The target is a nucleotidyltransferase from Nanobdella aerobiophila.

Target sequence: MNDLEIIKKVIYDVANEYNIKIDKIILFGSRARGDYREDSDYDILIITEEKIDYNIINDFWISLFDRLTDILHKDIDLILIDKKDFEKKKIYRGFVYYWAEKEGILIK

Starting nanobody sequence: QVQLVESGGGLVQPRGSLRLSCAASGFSIFFFDMSWYRQAPGKEREMVSTIGKYRDITNYSDSVKGRFTISRDNAKNTVYLHMNSLKPEDTAVYYCNAERGTYNPWGQGTQVTVSS

Modelled complex:
Amino acid sequence: MNDLEIIKKVIYDVANEYNIKIDKIILFGSRARGDYREDSDYDILIITEEKIDYNIINDFWISLFDRLTDILHKDIDLILIDKKDFEKKKIYRGFVYYWAEKEGILIK
Amino acid sequence: QVQLVESGGGLVQPRGSLRLSCAASGFSIFFFDMSWYRQAPGKEREMVSTIGKYRDITNYSDSVKGRFTISRDNAKNTVYLHMNSLKPEDTAVYYCNAERGTYNPWGQGTQVTVSS
Repeated sequence: MNDLEIIKKVIYDVANEYNIKIDKIILFGSRARGDYREDSDYDILIITEEKIDYNIINDFWISLFDRLTDILHKDIDLILIDKKDFEKKKIYRGFVYYWAEKEGILIK
Repeated sequence: QVQLVESGGGLVQPRGSLRLSCAASGFSIFFFDMSWYRQAPGKEREMVSTIGKYRDITNYSDSVKGRFTISRDNAKNTVYLHMNSLKPEDTAVYYCNAERGTYNPWGQGTQVTVSS
């Protein structure tokens, strides 16, 4: 199973455990551009269908981070945002969301 | 404690200049997209300018293009907004913001007033 398939599986497994619905997952940064080293971070943007409950968001983030780092043995840069916020903010070139959509790889 | 503190506001004559500073503490701005917003009395807060963590790419609202310049100094943990050719419609409280998904702290704001 390649790294992107592992990333997808872990994210959906953890999201299901927290009853969180995923809109889409975008790999961005050097790995998406193709100018990475083998020890480069995985830059991952997770877009959820709805805003995540304040009371569980930290636990959800930690669970994702721990499982992904355990499997990939690489540093993970993990960003969470809900679909509504993403759609609103992605139009600004100064935000990471613009570049994730423009240059990122949708993980299917 | 995570904190953003804006400074450099004040009263200025039309066509004057000001430089706003936004000092961050408790976190490094290196990891964030940074932005300036403003809010005039009775209006919604509006985006003025952004400067990205990735490639330091800047964005400006149409109302400030060519007059304002955003910059960042990661070593000083500070973001700047250099404002030139100020107009009465630039009168507002200016806010600094750091953006990274669901975590986006705000400053308390600094007042800019352009007299006639």

Nothing here has been measured: all structures and all effects on binding are a model's predictions.

The first mutant is R55I, in the nanobody's CDR2 (numbering runs sequentially along each chain). In the starting design, which serves as the initial reference, R55 forms a salt bridge with target E103. The substitution is predicted to weaken binding greatly. The model can no longer place the binder reliably, probably because isoleucine has neither the reach nor the charge to pair with the glutamate.

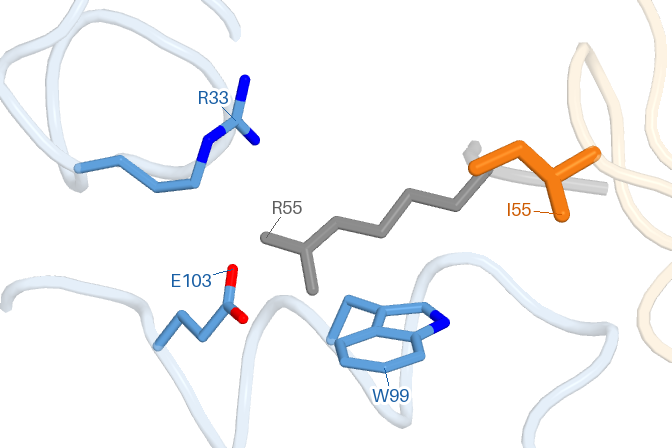
R55I beside target R33, W99 and E103, with the old side chain in gray, the new one in orange and target residues in blue. The close-ups each come from a single predicted structure, whose polar contacts are dashed; some don't hold up in repeat predictions, and the text doesn't count them.

N59P replaces a CDR2 asparagine that only grazes target Y92, R93 and G94. Computed binding goes down sharply, and no dependable binding mode emerges. Such light contacts hardly explain the loss. Proline restricts the backbone and removes an amide hydrogen, so it may distort this edge of CDR2.

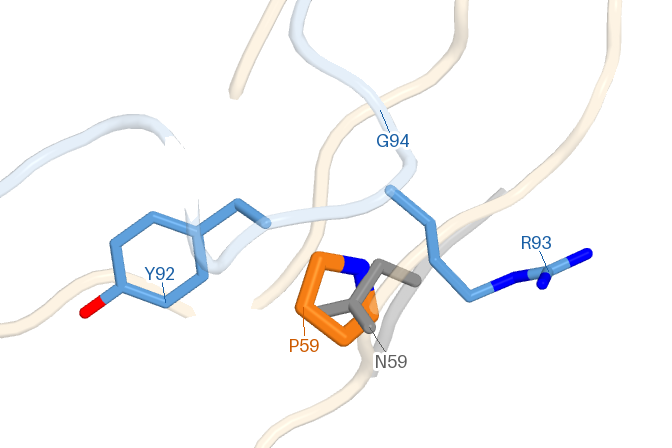
N59P laid onto the reference pose, near target Y92, R93 and G94.

G101I adds a side chain to a CDR3 glycine whose backbone hydrogen-bonds to target Y97. The mutant ranks far worse than the reference and yields no convincing complex. A bulky, branched residue probably either lacks room here or cannot adopt the backbone shape that the bond requires.

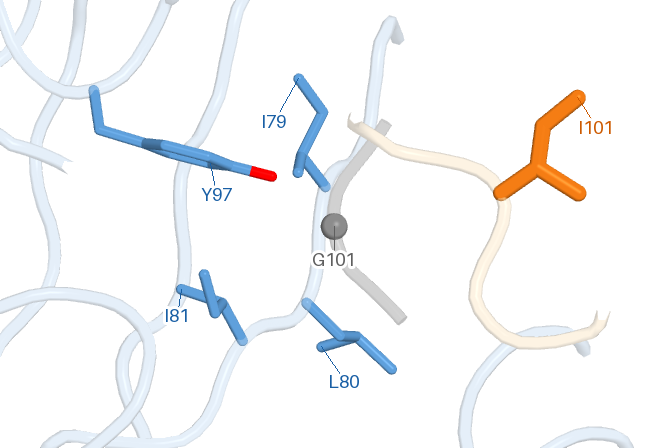
G101I laid onto the reference pose, among target I79, L80, I81 and Y97.

R100H changes the neighbouring CDR3 residue, which forms a salt bridge with target D77 and rests against target I79. Predicted binding is improved, and this mutant becomes the reference. H100 keeps both partners, now meeting D77 through a hydrogen bond, while binder K53 gains a salt bridge to D77 and a contact with target V96. The shorter histidine may leave room for the lysine, letting two binder loops share one carboxylate.

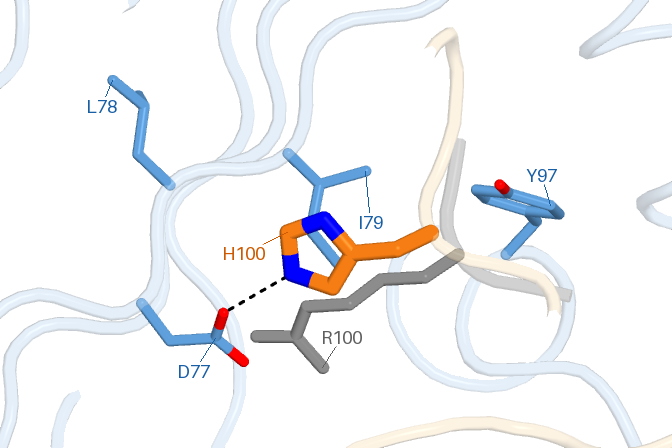
R100H with target D77, L78, I79 and Y97.

K53F puts an aromatic ring in place of that CDR2 lysine, with its links to target D77 and V96. The substitution is predicted to be harmful and is dropped. F53 still touches V96 but loses D77. Binder Y54 picks up contacts with target G29, and binder R55 with target W99, yet these apparently do not make up for the missing polar interaction.

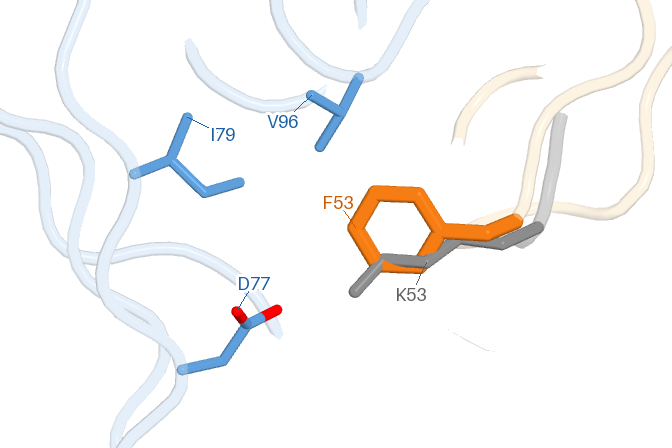
K53F with target D77, I79 and V96.

E99D shortens a CDR3 acid by one carbon. E99 makes a salt bridge with target K89, hydrogen-bonds to target Y97 and lies against both of them and F95; it also sits close to the target's negatively charged D85. Computed binding goes up, so E99D joins R100H in the reference. D99 retains the salt bridge, the hydrogen bond and both aromatic contacts without the close approach to D85. Relief of that repulsion is the likely benefit.

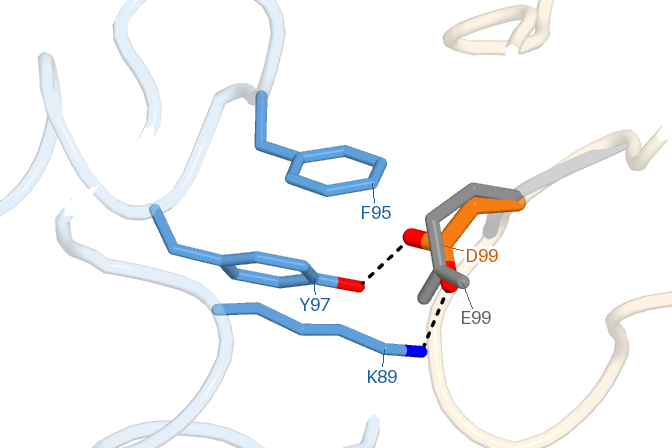
E99D with target K89, F95 and Y97.

N104Y enlarges a CDR3 residue that makes only glancing contact with target K89. Predicted binding is much reduced, and the binder's placement becomes uncertain. The old contact does not account for this, though a large ring might crowd the interface or alter the shape of CDR3.

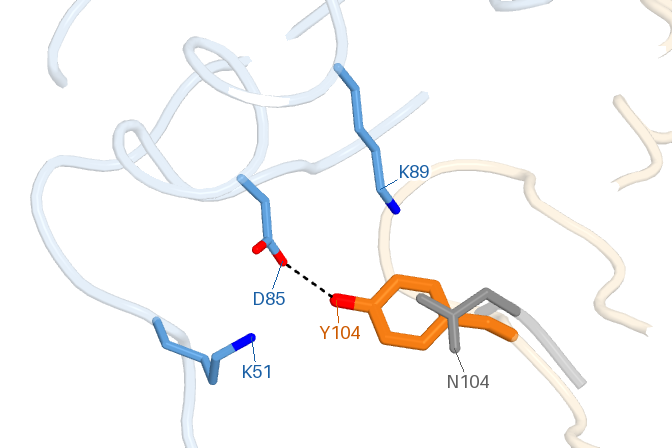
N104Y near target K51, D85 and K89.

I57E introduces a charge in CDR2, where binder I57 leans on target R93 and W99. Predicted binding is essentially unchanged, and the reference keeps isoleucine. E57 preserves both contacts and adds a salt bridge to R93, while binder R55 comes to touch W99. The new ion pair may only just repay the cost of drawing a carboxylate out of water.

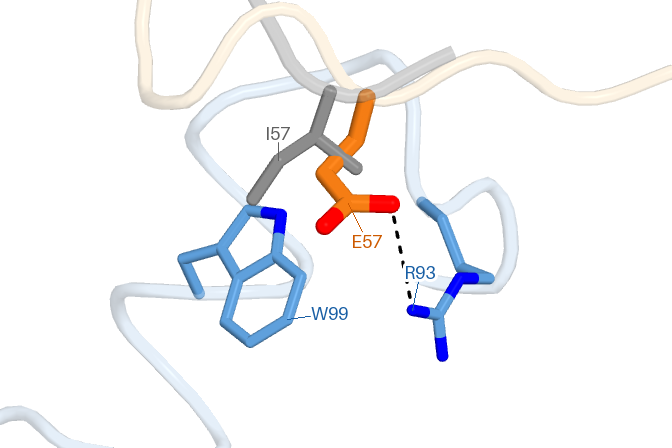
I57E with target R93 and W99.

D33I alters a CDR1 aspartate that sits against target F95 and hydrogen-bonds to the backbone of target V96. The mutant ranks far worse, with no trustworthy bound arrangement. An isoleucine side chain cannot form that bond, and it may cover a polar backbone group while leaving it without a partner.

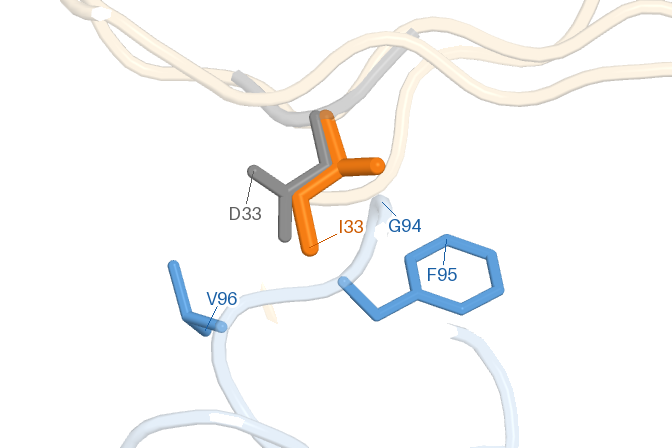
D33I laid onto the reference pose, beside target G94, F95 and V96.

D33S exchanges the same aspartate, next to target F95 and V96, for a small, neutral residue. It is predicted to be harmless, but brings no gain and is not carried forward. S33 stays against F95 and hydrogen-bonds to the backbone of target G94 instead, while binder T50 loses its own bond to G94. This suggests that the negative charge is dispensable as long as the side chain can bond to this target loop.

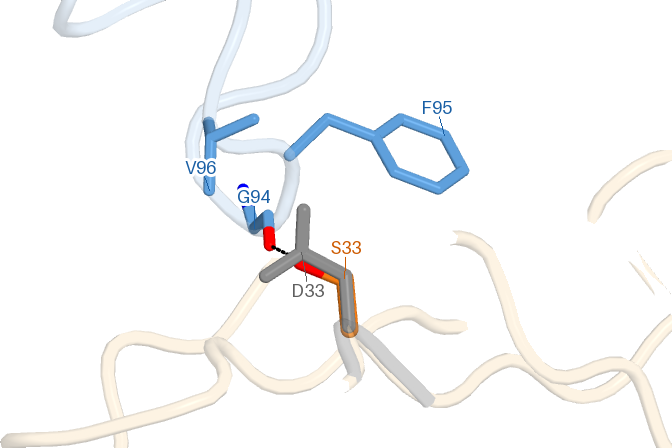
D33S with target G94, F95 and V96.

T102Y changes a CDR3 threonine that contacts target I57 and L80 and shares a backbone-to-backbone hydrogen bond with L80. The substitution is predicted to strengthen binding, and the reference becomes E99D+R100H+T102Y. Y102 keeps all of these interactions, reaches target W61 and hydrogen-bonds to target N58. Tyrosine seems to suit this helix face because its ring can cover more hydrophobic surface while its hydroxyl can engage a polar neighbour.

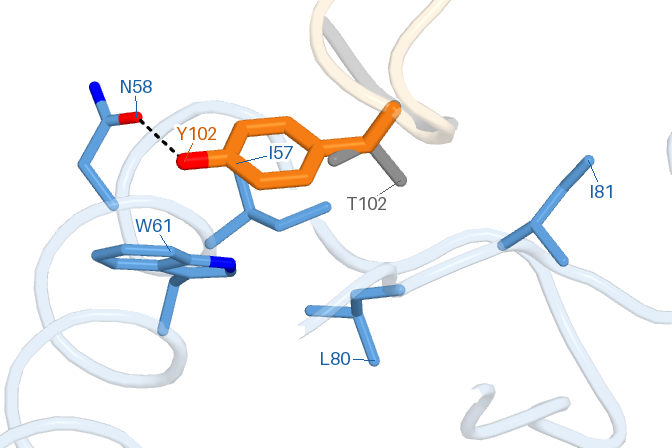
T102Y with target I57, N58, W61, L80 and I81.

K53F is now made in this reference, where the lysine still pairs with target D77 and touches target V96. Computed binding goes down, as it does in the earlier background. F53 lies against target I79 as well as V96, and binder Y54 gains contacts with target F28, G29 and V96. The added contacts again appear to be a poor trade for the bond to D77.

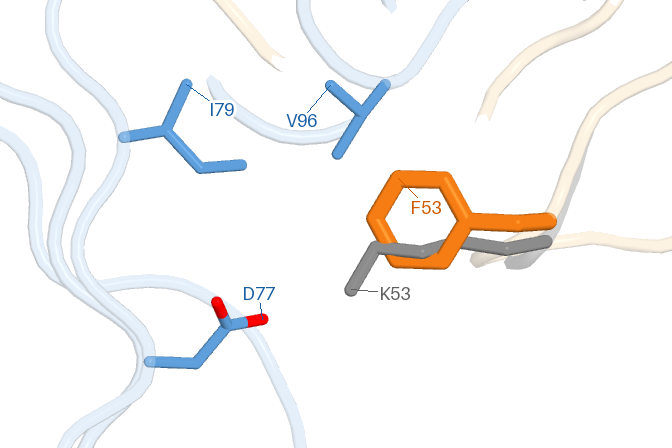
K53F beside target D77, I79 and V96.

I57A trims the binder isoleucine that rests on target R93 and W99 to a methyl group. The mutant ranks about level with the reference and is not adopted. A57 still touches both residues, so the bulk of isoleucine probably contributes little.

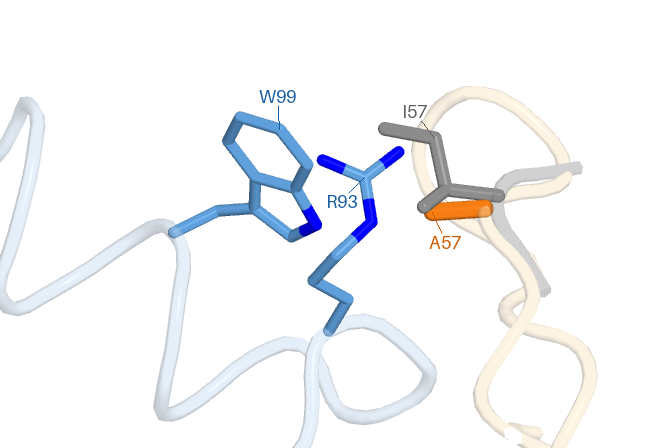
I57A with target R93 and W99.

Y103F removes the hydroxyl from a CDR3 tyrosine that has no lasting contact with the target. Predicted binding is about the same, and the tyrosine stays. F103 likewise finds no consistent partner, which fits a position that plays little direct part in the interface.

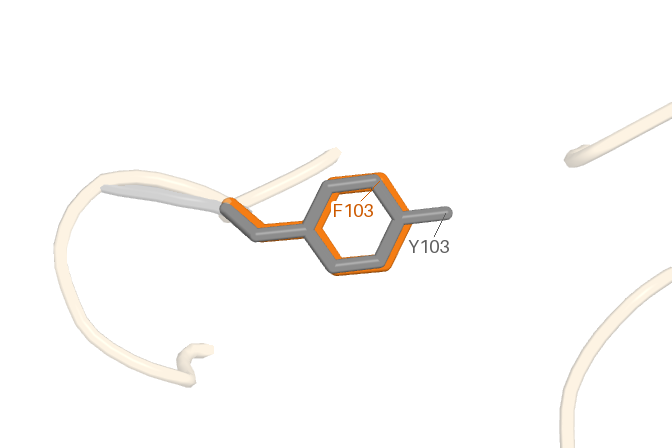
Y103F, with no target residue near enough to be drawn.

K53M replaces the lysine that meets target D77 and V96 with a similarly flexible but uncharged chain. It is predicted to be very harmful. M53 holds on to V96 alone; binder Y54 gains a contact with target F28, and binder D99 now lies near the like charge of target D85. Losing the bond to D77 is the probable cause, and the added repulsion may explain why methionine fares worse than phenylalanine.

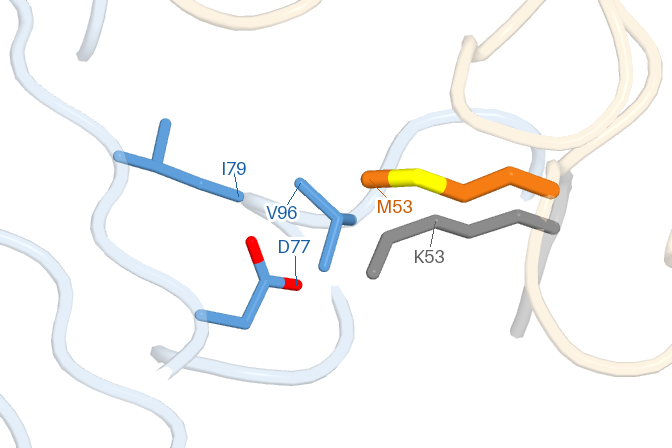
K53M with target D77, I79 and V96.

K53Y places a tyrosine at the same position, facing target D77 and V96. Computed binding holds roughly steady, and the reference retains lysine. Y53 hydrogen-bonds to D77 and keeps the V96 contact. Binder Y54 gains contacts with target F28, G29 and V96, but it does so with phenylalanine too. Since the two rings differ only by a hydroxyl, the comparison points to a polar bond with D77, charged or not, as what matters here.

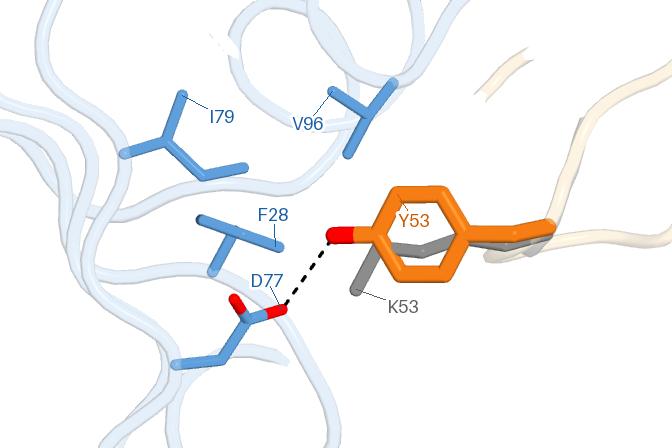
K53Y with target F28, D77, I79 and V96.

D33V substitutes valine for the CDR1 aspartate that touches target F95 and bonds to the backbone of target V96. Predicted binding is greatly reduced. V33 remains against F95 but makes no hydrogen bond, and binder K53 loses its contact with V96. Taken with the isoleucine and serine mutants, this suggests that the site needs a hydrogen-bonding side chain and takes poorly to branched hydrophobic ones.

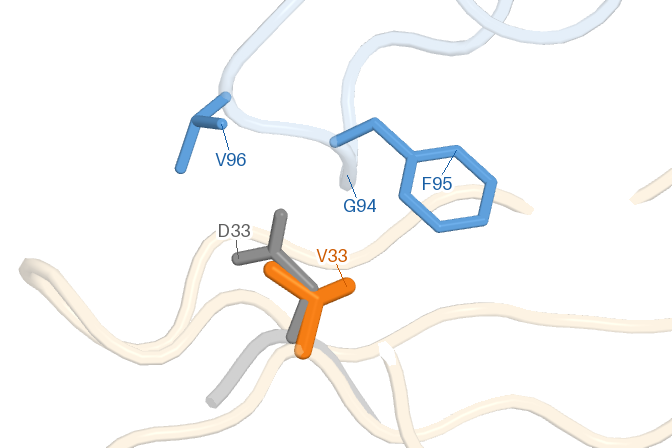
D33V with target G94, F95 and V96.

The best design overall is E99D+R100H+T102Y. It ranks far better than the starting nanobody, and its interface is modelled with confidence.

Final sequence: QVQLVESGGGLVQPRGSLRLSCAASGFSIFFFDMSWYRQAPGKEREMVSTIGKYRDITNYSDSVKGRFTISRDNAKNTVYLHMNSLKPEDTAVYYCNADHGYYNPWGQGTQVTVSS

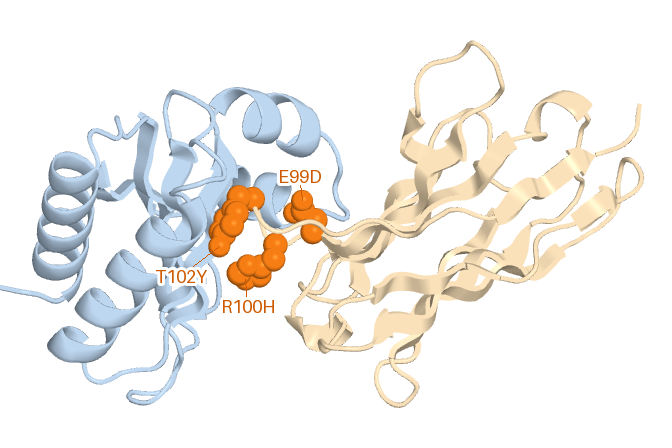
The final complex, with the target in pale blue, the binder in pale orange and the side chains changed by E99D+R100H+T102Y as orange spheres.

Against this target, the predictions favor a CDR3 with a short acid at 99 that pairs with target K89 while staying clear of D85, histidine at 100 beside target D77 and I79, and glycine at 101, whose backbone bonds to target Y97. At 102 they favor tyrosine, which covers target I57, W61 and L80 and bonds to N58. In the other loops, they favor a small hydrogen-bonding residue at 33 (aspartate or serine) facing the target's G94 to V96 backbone, a partner for target D77 at 53 (lysine or tyrosine), and arginine at 55 opposite target E103.

Binder positions 57 and 103 tolerate the substitutions tried, with no predicted gain. The models disfavor hydrophobic replacements that remove the polar bonds at 33, 53 or 55, as well as proline at 59, isoleucine at 101 and tyrosine at 104. Extra hydrophobic contact is expected to help where the existing polar bonds survive alongside it.